# Design review: a minibinder for bovine mucosal pentraxin

An arginine on a loop of mucosal pentraxin from Bos taurus marked this site, where several basic side chains surrounded a patch of isoleucine and tyrosine. The starting binder was a helical protein of 71 residues. Structures and effects on binding alike were computed, not measured.

Target sequence: QKDLRGKVFIFPEQSDTAYVTLIPRVRKPLRSFTLCLKAFTDLTRPYSLFSYSTKSKDNELLLFVNKVGEYELHIGNTKVTFKVPRPPYGPVHLCVSWESVSGIAELWMNSRPVGRKGLRRGYTLGQDARIILGQEQDSFGGKFDAKQSFVGEIWDVSLWDHVVSLKNLCFTCYTSNILNWKALIYQAKGYVVVKPKL

Starting binder: GLYDYFKTSYSPEVTARFLIKQYLKAEDKEEFLDEVYDMLAELVQDNPEDDNLFEKVEEFVKTFVDYIKNN

The predicted pose of the binder on its target:
Amino acid sequence: QKDLRGKVFIFPEQSDTAYVTLIPRVRKPLRSFTLCLKAFTDLTRPYSLFSYSTKSKDNELLLFVNKVGEYELHIGNTKVTFKVPRPPYGPVHLCVSWESVSGIAELWMNSRPVGRKGLRRGYTLGQDARIILGQEQDSFGGKFDAKQSFVGEIWDVSLWDHVVSLKNLCFTCYTSNILNWKALIYQAKGYVVVKPKL
Amino acid sequence: GLYDYFKTSYSPEVTARFLIKQYLKAEDKEEFLDEVYDMLAELVQDNPEDDNLFEKVEEFVKTFVDYIKNN
């Protein structure tokens, strides 16, 4: 149960009560990061994939899907949008990196680059965050909206405190240092189910 | 093992101090940390409705990491 390798979180239905809270292995200000996750959904409405909220910034780090093929990355309540005009049907593997020095964010989908966008050059993410899957935080740790909730499956959530080379990354090696799927510390609330991956 | 020690203690500070001593002795520090995180994940999953335990684990991780960063 503690080792989630080969397993997924299932969010079976739309709600404002189902979510997973994650404890990061380290709490530090972030001047760079890499976030990866896998997801499978048939939603066509907006939904949250990963929400990292602080008391001062509701969307300190948010990976959000506004509509099919339109991926928003929020950093410090500022956003950029990556457009994927015919996203593949089925499970997707998403990785996004960002570095403060240049302000460059880079999105990859299914091991292929989507693009680069700039935001929040010089910014540092705050360390005192509540990290949530399944819901977007409209306030620190809460204020969920069912119309933005995730329905589907999420797995292999990984967070590094640096930019990793996504071209050469071994995704099955579980090398991340902030959130690591192999030994994820999490608490699920509401209708969330853990099952083997299909 | 470390799982039993943490579970019996319920004191994040005492458990952190003990595990820090073991960390400093560990030959493979990265492997030791993985083992600790594995056991914390198991502890939380064995008590999924215990909000107080989840908060104590969060406090423990912060304390443990702060020590490692300062040494």
């Amino acid at each position: 149960q503690k080792d989630l390798r080969g397993k997924v979180f299932i969010f079976p239905e739309q709600s404002d009560t189902a979510y997973v809270t994650l404890i990061p292995r380290v709490r530090k200000p972030l001047r760079s990061f890499t976030l990866c996750l896998k997801a499978f959904t048939d939603l066509t409405r907006p939904y949250s994939l990963f929400s990292y909220s602080t008391k001062s910034k509701d969307n300190e780090l948010l990976l959000f899907v506004n509509k099919v093929g339109e991926y928003e990355l929020h950093i410090g309540n500022t956003k950029v949008t990556f457009k994927v005009p015919r996203p593949p049907y089925g499970p997707v593997h998403l990785c996004v990196s960002w570095e403060s020095v240049s302000g460059i964010a880079e999105l990859w989908m299914n091991s292929r680059p989507v693009g680069r966008k700039g935001l929040r050059r010089g910014y540092t993410l705050g360390q005192d965050a509540r990290i949530i899957l399944g819901q977007e935080q409209d306030s620190f740790g809460g204020k969920f909206d069912a119309k933005q909730s995730f329905v589907g499956e999420i797995w292999d959530v990984s967070l590094w405190d640096h930019v990793v080379s996504l071209k050469n990354l071994c995704f099955t090696c579980y090398t991340s240092n902030i959130l690591n799927w192999k030994a994820l510390i999490y608490q699920a609330k509401g209708y969330v189910v853990v099952k083997p991956k299909l | 093992g470390l799982y039993d020690y943490f579970k019996t203690s319920y004191s994040p500070e005492v458990t952190a101090r003990f595990l820090i001593k073991q960390y400093l002795k560990a030959e493979d520090k990265e492997e030791f940390l993985d083992e600790v995180y594995d056991m914390l994940a198991e502890l939380v999953q064995d008590n999924p409705e215990d909000d107080n335990l989840f908060e104590k684990v969060e406090e423990f991780v912060k304390t443990f990491v702060d020590y490692i960063k300062n040494n």

Below, target residues are identified as such, and all others belong to the binder. Helix 3 met that arginine, target R25, through D34 and Y37. On helix 4, F54 lay against target T21, I23, Y186 and Q187, while D51 paired with target K189 and E58 with target R27 and R130. Each round modified the best design so far, called the reference.

## The edge of helix 4 and the patch around target I185

In round 1, K25N/K69E seemed to leave predicted complex formation about where the reference had it. Position 25 was off the interface, and position 69 only grazed target V26 and K28 with either charge, which may explain the indifference. Neither substitution was kept.

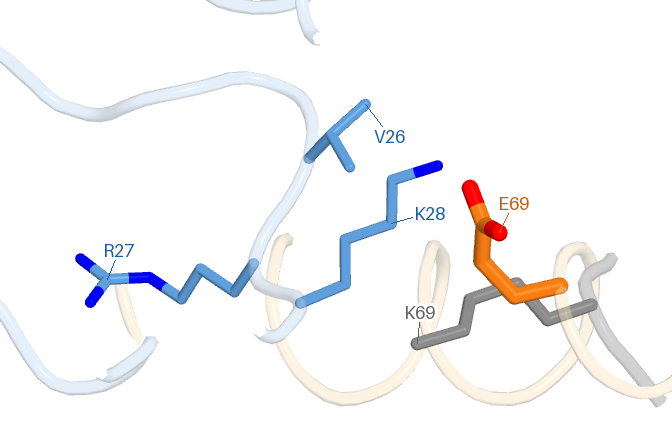
K69E beside target V26, R27 and K28, with the old side chain gray, the new one orange and target residues blue. Only one of the repeated predictions is pictured each time, with dashes for its possible hydrogen bonds; the description keeps to bonds found in a majority of the models.

In round 2, A41V/E49Q made the binder stick more tightly in the prediction. A41 had only brushed target K2, A183, L184 and I185, whereas the larger valine nestled against them. Position 49 stayed peripheral, so valine was the likelier contributor, though it was not tested alone. This design became the reference.

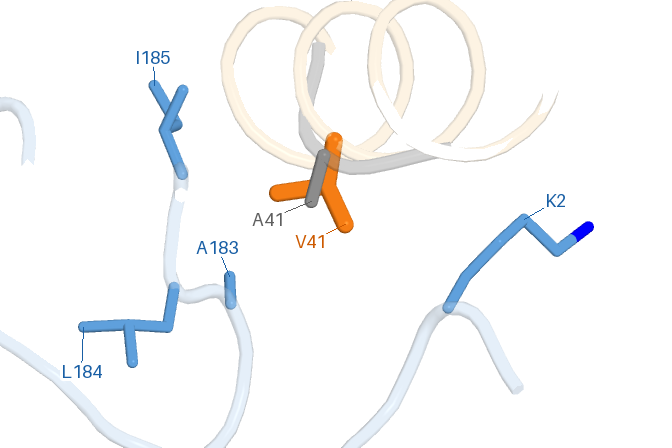
A41V with target K2, A183, L184 and I185.

## Helix 4 and the target's arginines

Round 3 put V41A/E58Y in the binder: likely a poorer binder than the reference. Tyrosine traded the salt bridges to target R27 and R130 for packing against those residues and a hydrogen bond to the backbone of target A129. Alanine gave up target A183 and L184. Either loss could have mattered, and the pair was dropped.

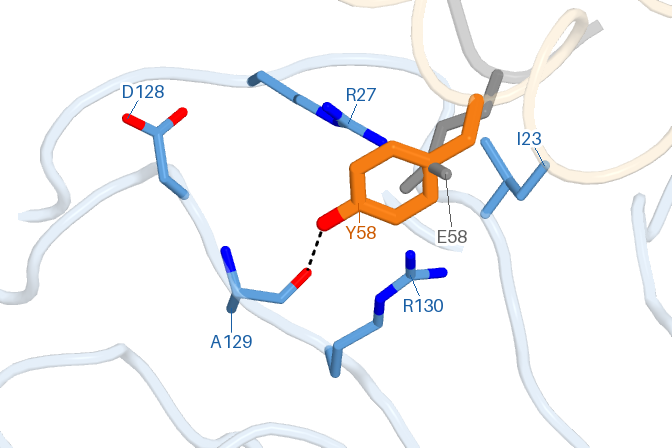
E58Y with target I23, R27, D128, A129 and R130.

Carrying E13K/E58Y/V65F, the round 4 binder was predicted to bind like the reference, which stayed in place. Y58 again reached the backbone of target A129, and F65 rested on target R25 and V26, which valine had scarcely reached. K13 made no lasting contact. Losses elsewhere, including the hydrogen bonding of Q45 to target Y186, may have offset the gains.

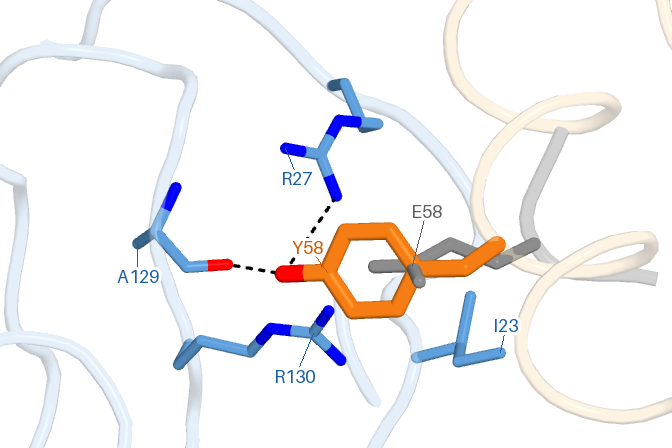
E58Y with target I23, R27, A129 and R130.

Following Y37Q/V44Y/F54N/V65Q in round 5, the target was expected to be bound far worse than by the reference. The binder could not be placed reliably, so its new contacts were unknown. Removing the rings of Y37, against target R25, and F54, beside target I23, plausibly cost important nonpolar surface.

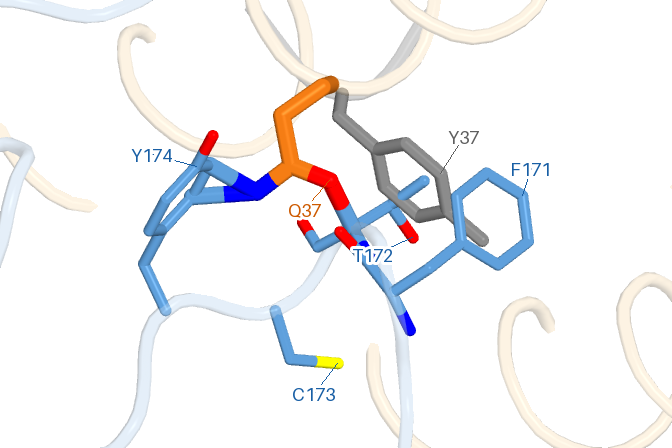
Y37Q, with the old binder overlaid on the new pose, near target F171, T172, C173 and Y174.

Under I20A/V41A/E58Y/V65F in round 6, predicted affinity rose sharply, and this became the reference. Y58 leaned on target R130 and hydrogen-bonded to the backbone of target A129, while F65 covered target R25, V26 and R27. A41 still touched target I185. E30 and L33 newly engaged target R25, through a salt bridge and packing respectively.

Only I20A had not appeared before, and it lay off the interface in helix 2. A smaller side chain there may have let the helices settle differently, but the gain could be assigned only to the combination.

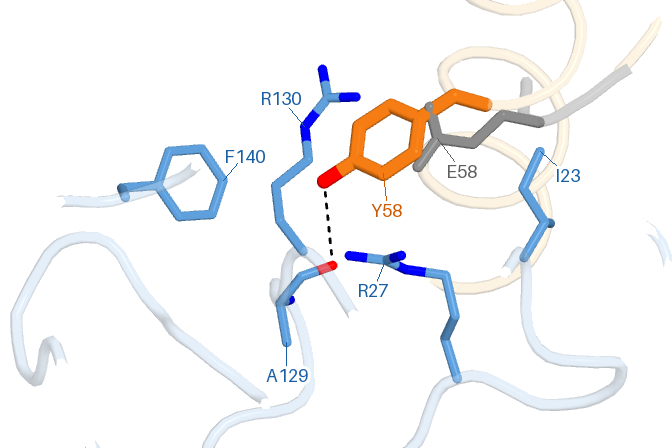
E58Y with target I23, R27, A129, R130 and F140.

Relative to the new reference, F65Q/K69L in round 7 seemed to strongly disfavor the modelled complex. Glutamine hydrogen-bonded to the backbone of target P24, R25 and R27, but E30 and L33 lost their hold on target R25. L69 remained marginal. The new polar bonds were probably poor compensation for a broad ring across the loop.

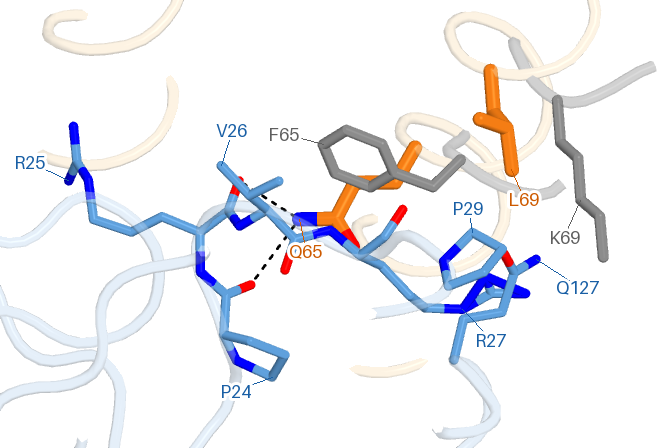
F65Q/K69L with target P24, R25, V26, R27, P29 and Q127.

## The scaffold and the contact with target R130

In round 8, S9A/V14I/F32Y/D46E was predicted to make the binder stick less tightly. None of these positions held a steady contact with the target before or after, and the small shifts elsewhere did not explain the decline.

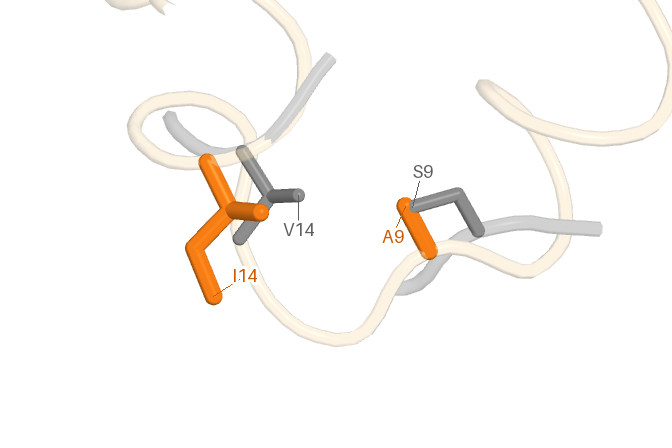
S9A/V14I, with no target residue close enough to draw.

Round 9 brought V14I/Q49E/Y58E/E59L: likely a weaker binder than the reference. Only position 58 touched the target. Glutamate regained a salt bridge to target R130 but lost the bond to target A129, and E30 and L33 disengaged from target R25. This suggested that tyrosine suited the current background better, although V14I had also been present in round 8.

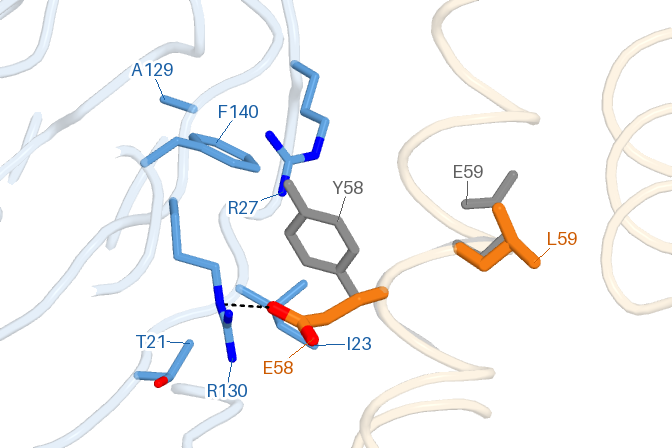
Y58E/E59L with target T21, I23, R27, A129, R130 and F140.

Carrying just F32Y/D46E, the round 10 binder was computed to bind much like the reference and was not adopted. Both conservative substitutions were off the interface. Their neutrality pointed to S9A, V14I or their combination with this pair as the trouble in round 8.

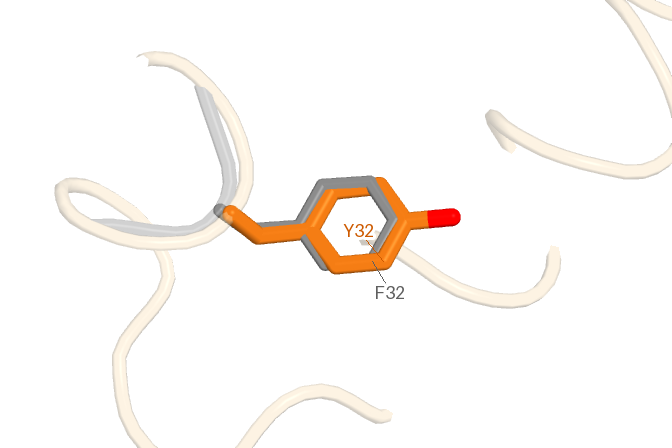
F32Y, with no target residue close enough to draw.

## The joint face of helices 3 and 4

Following L33Q/Q45W/Y58W/D66R in round 11, predicted binding fell far below the reference, and no trustworthy arrangement emerged. Previously L33 had met target R25, Q45 target K2, Y58 target A129 and R130, and D66 target Q127. Bulky tryptophans or added positive charge near a basic surface might have interfered, but the causes could not be separated.

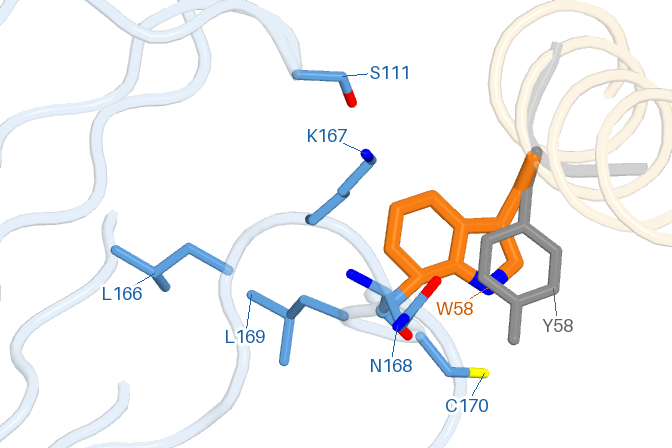
Y58W, with the old binder overlaid on the new pose, near target S111 and L166 through C170.

Under L40Y/A41R/E55Q/K62Y in round 12, computed affinity held steady, and the reference stood. R41 lay along target A183, L184 and I185 and bonded to the backbone of target K2. Y62 met target D128, while Y40 only skimmed target I185. These gains perhaps balanced the loss of the E55 salt bridge to target R130 and of the E30 and L33 contacts with target R25.

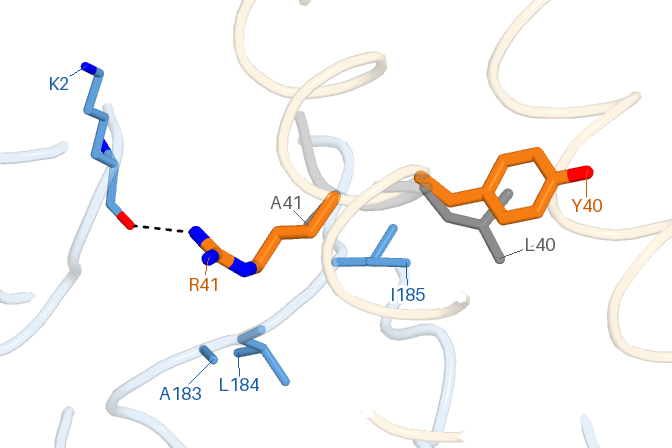
L40Y/A41R with target K2, A183, L184 and I185.

Relative to the reference, F32Y/D51S/F54I/F65N in round 13 appeared to disfavor complex formation severely, leaving the predicted placement uncertain. F32Y had been tolerated earlier. Suspicion therefore fell on removing the D51 charge opposite target K189, the F54 ring beside target Y186, or the F65 ring over the target loop.

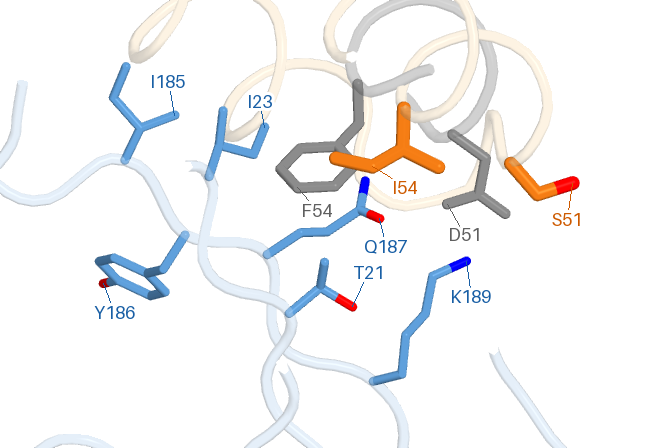
D51S/F54I with target T21, I23, I185, Y186, Q187 and K189.

## The supporting helix and the target's strands

In round 14, Y10S/E13K/E59L made the modelled binder stick slightly less tightly. All three positions lay outside the interface. V44 and Q45 picked up interactions with target K2, so the contacts offered no clear reason for the dip.

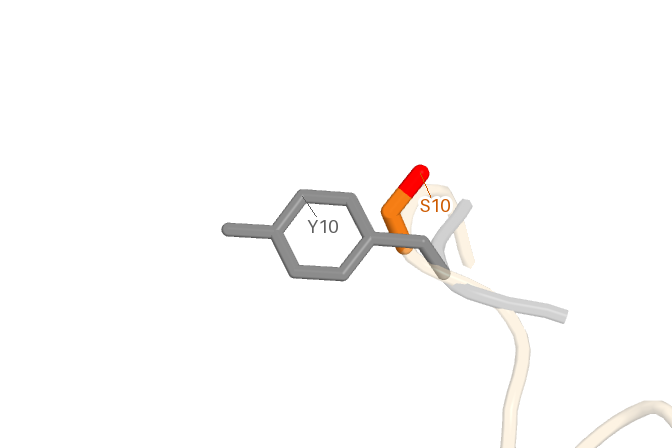
Y10S, with no target residue close enough to draw.

Round 15 introduced A20G/F54I: likely a far poorer binder than the reference. Isoleucine kept contact with target T21, I23 and Q187 but lost target Y186. The binder shifted, and E30 and L33 left target R25. A branched side chain may have fitted the strands less well than a flat ring, while glycine may have destabilized helix 2.

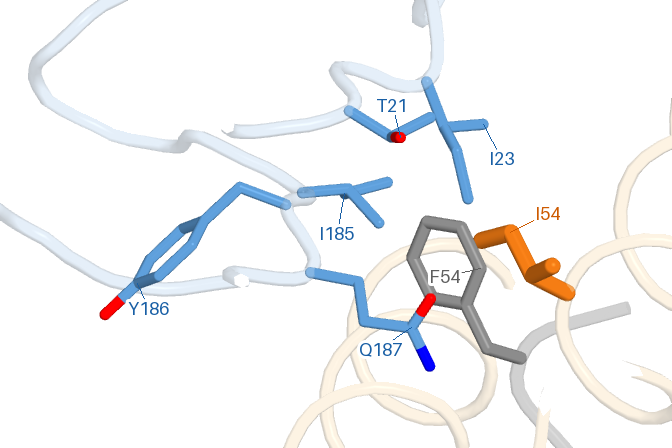
F54I with target T21, I23, I185, Y186 and Q187.

Carrying F32Y/Q49E/Y58E/T63D, the round 16 binder was predicted to bind worse than the reference. As in round 9, position 58 was the only changed contact residue, and it exchanged its bond to target A129 for a salt bridge to target R130. The repeat strengthened the case for tyrosine, though both rounds also included Q49E.

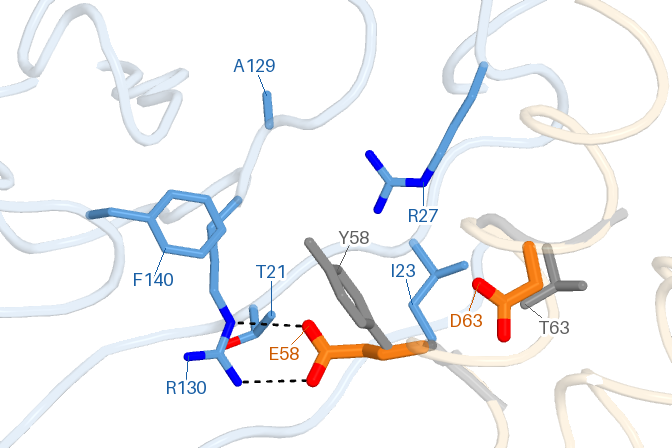
Y58E/T63D with target T21, I23, R27, A129, R130 and F140.

Following P12A/E59L in round 17, the target was expected to be bound about as well as by the reference, which was retained. Neither position touched it steadily. The E30 salt bridge and L33 packing with target R25 disappeared, suggesting, as in round 12, that they were dispensable.

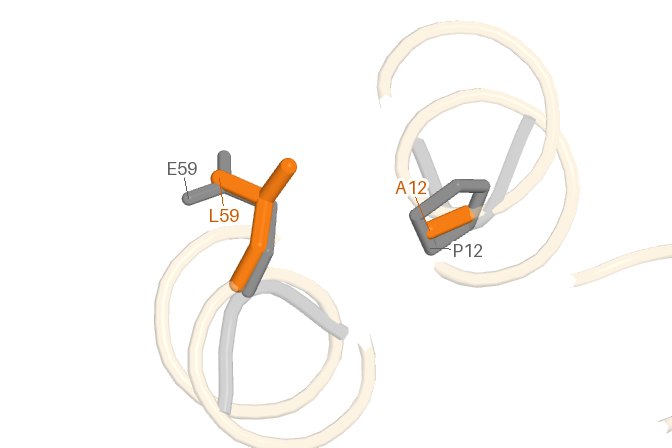
P12A/E59L, with no target residue close enough to draw.

Under Y10S/T15L/Q49E in round 18, predicted affinity went up slightly, and the substitutions were kept. None made a lasting target contact, leaving the gain unexplained. The tolerance of Q49E here made Y58E the likelier shared liability in rounds 9 and 16.

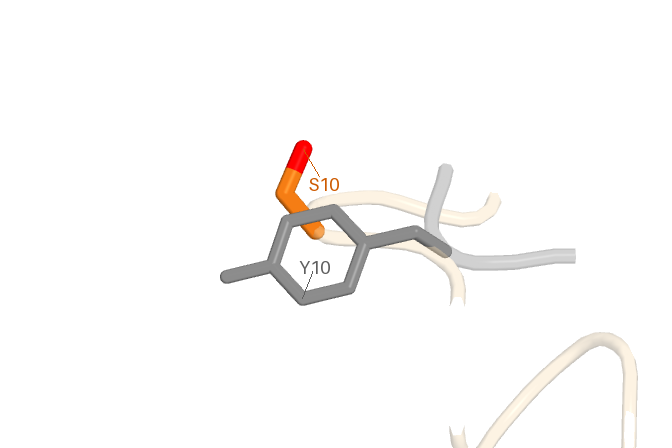
Y10S, with no target residue near enough to be shown.

## The whole interface

The round 18 design was the best overall, with a confident modelled interface and far better predicted binding than the start. It carried Y10S/T15L/I20A/E58Y/V65F, positions 41 and 49 having returned to their original residues.

Final binder: GLYDYFKTSSSPEVLARFLAKQYLKAEDKEEFLDEVYDMLAELVQDNPEDDNLFEKVYEFVKTFFDYIKNN

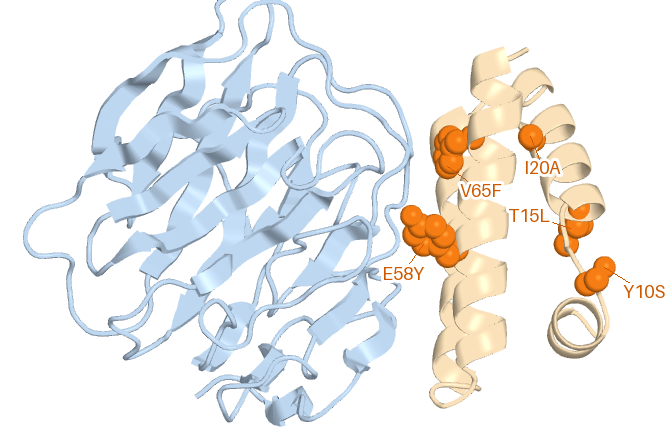
The final complex, with the target pale blue, the binder pale orange and side chains that differ from the start as orange spheres.

The predictions favored a row of aromatic side chains on helix 4: F54 against target T21, I23, Y186 and Q187; Y58 against target R27 and R130, bonded to the backbone of target A129; and F65 across target R25 to R27. Y58 and F65 paid off only when combined with A20 and A41, so the surrounding scaffold appeared to matter.

Acidic residues flanked that row, with E30 and D34 at target R25, D51 at target K189 and E55 at target R130, although none was tested alone. On helix 3, the Y37 ring spanned target R25 and I185. Position 41 accommodated alanine, valine or arginine, depending on the accompanying substitutions.

The predictions argued against sets of substitutions that removed the rings at 37, 54 or 65, put glycine at 20, or combined interface tryptophans with extra positive charge. Once the aromatic row was in place, they also disfavored designs that restored glutamate at 58. Basic as this site was, the favored binder laid rings along the target's arginines and hydrophobic patch, with acidic side chains around them.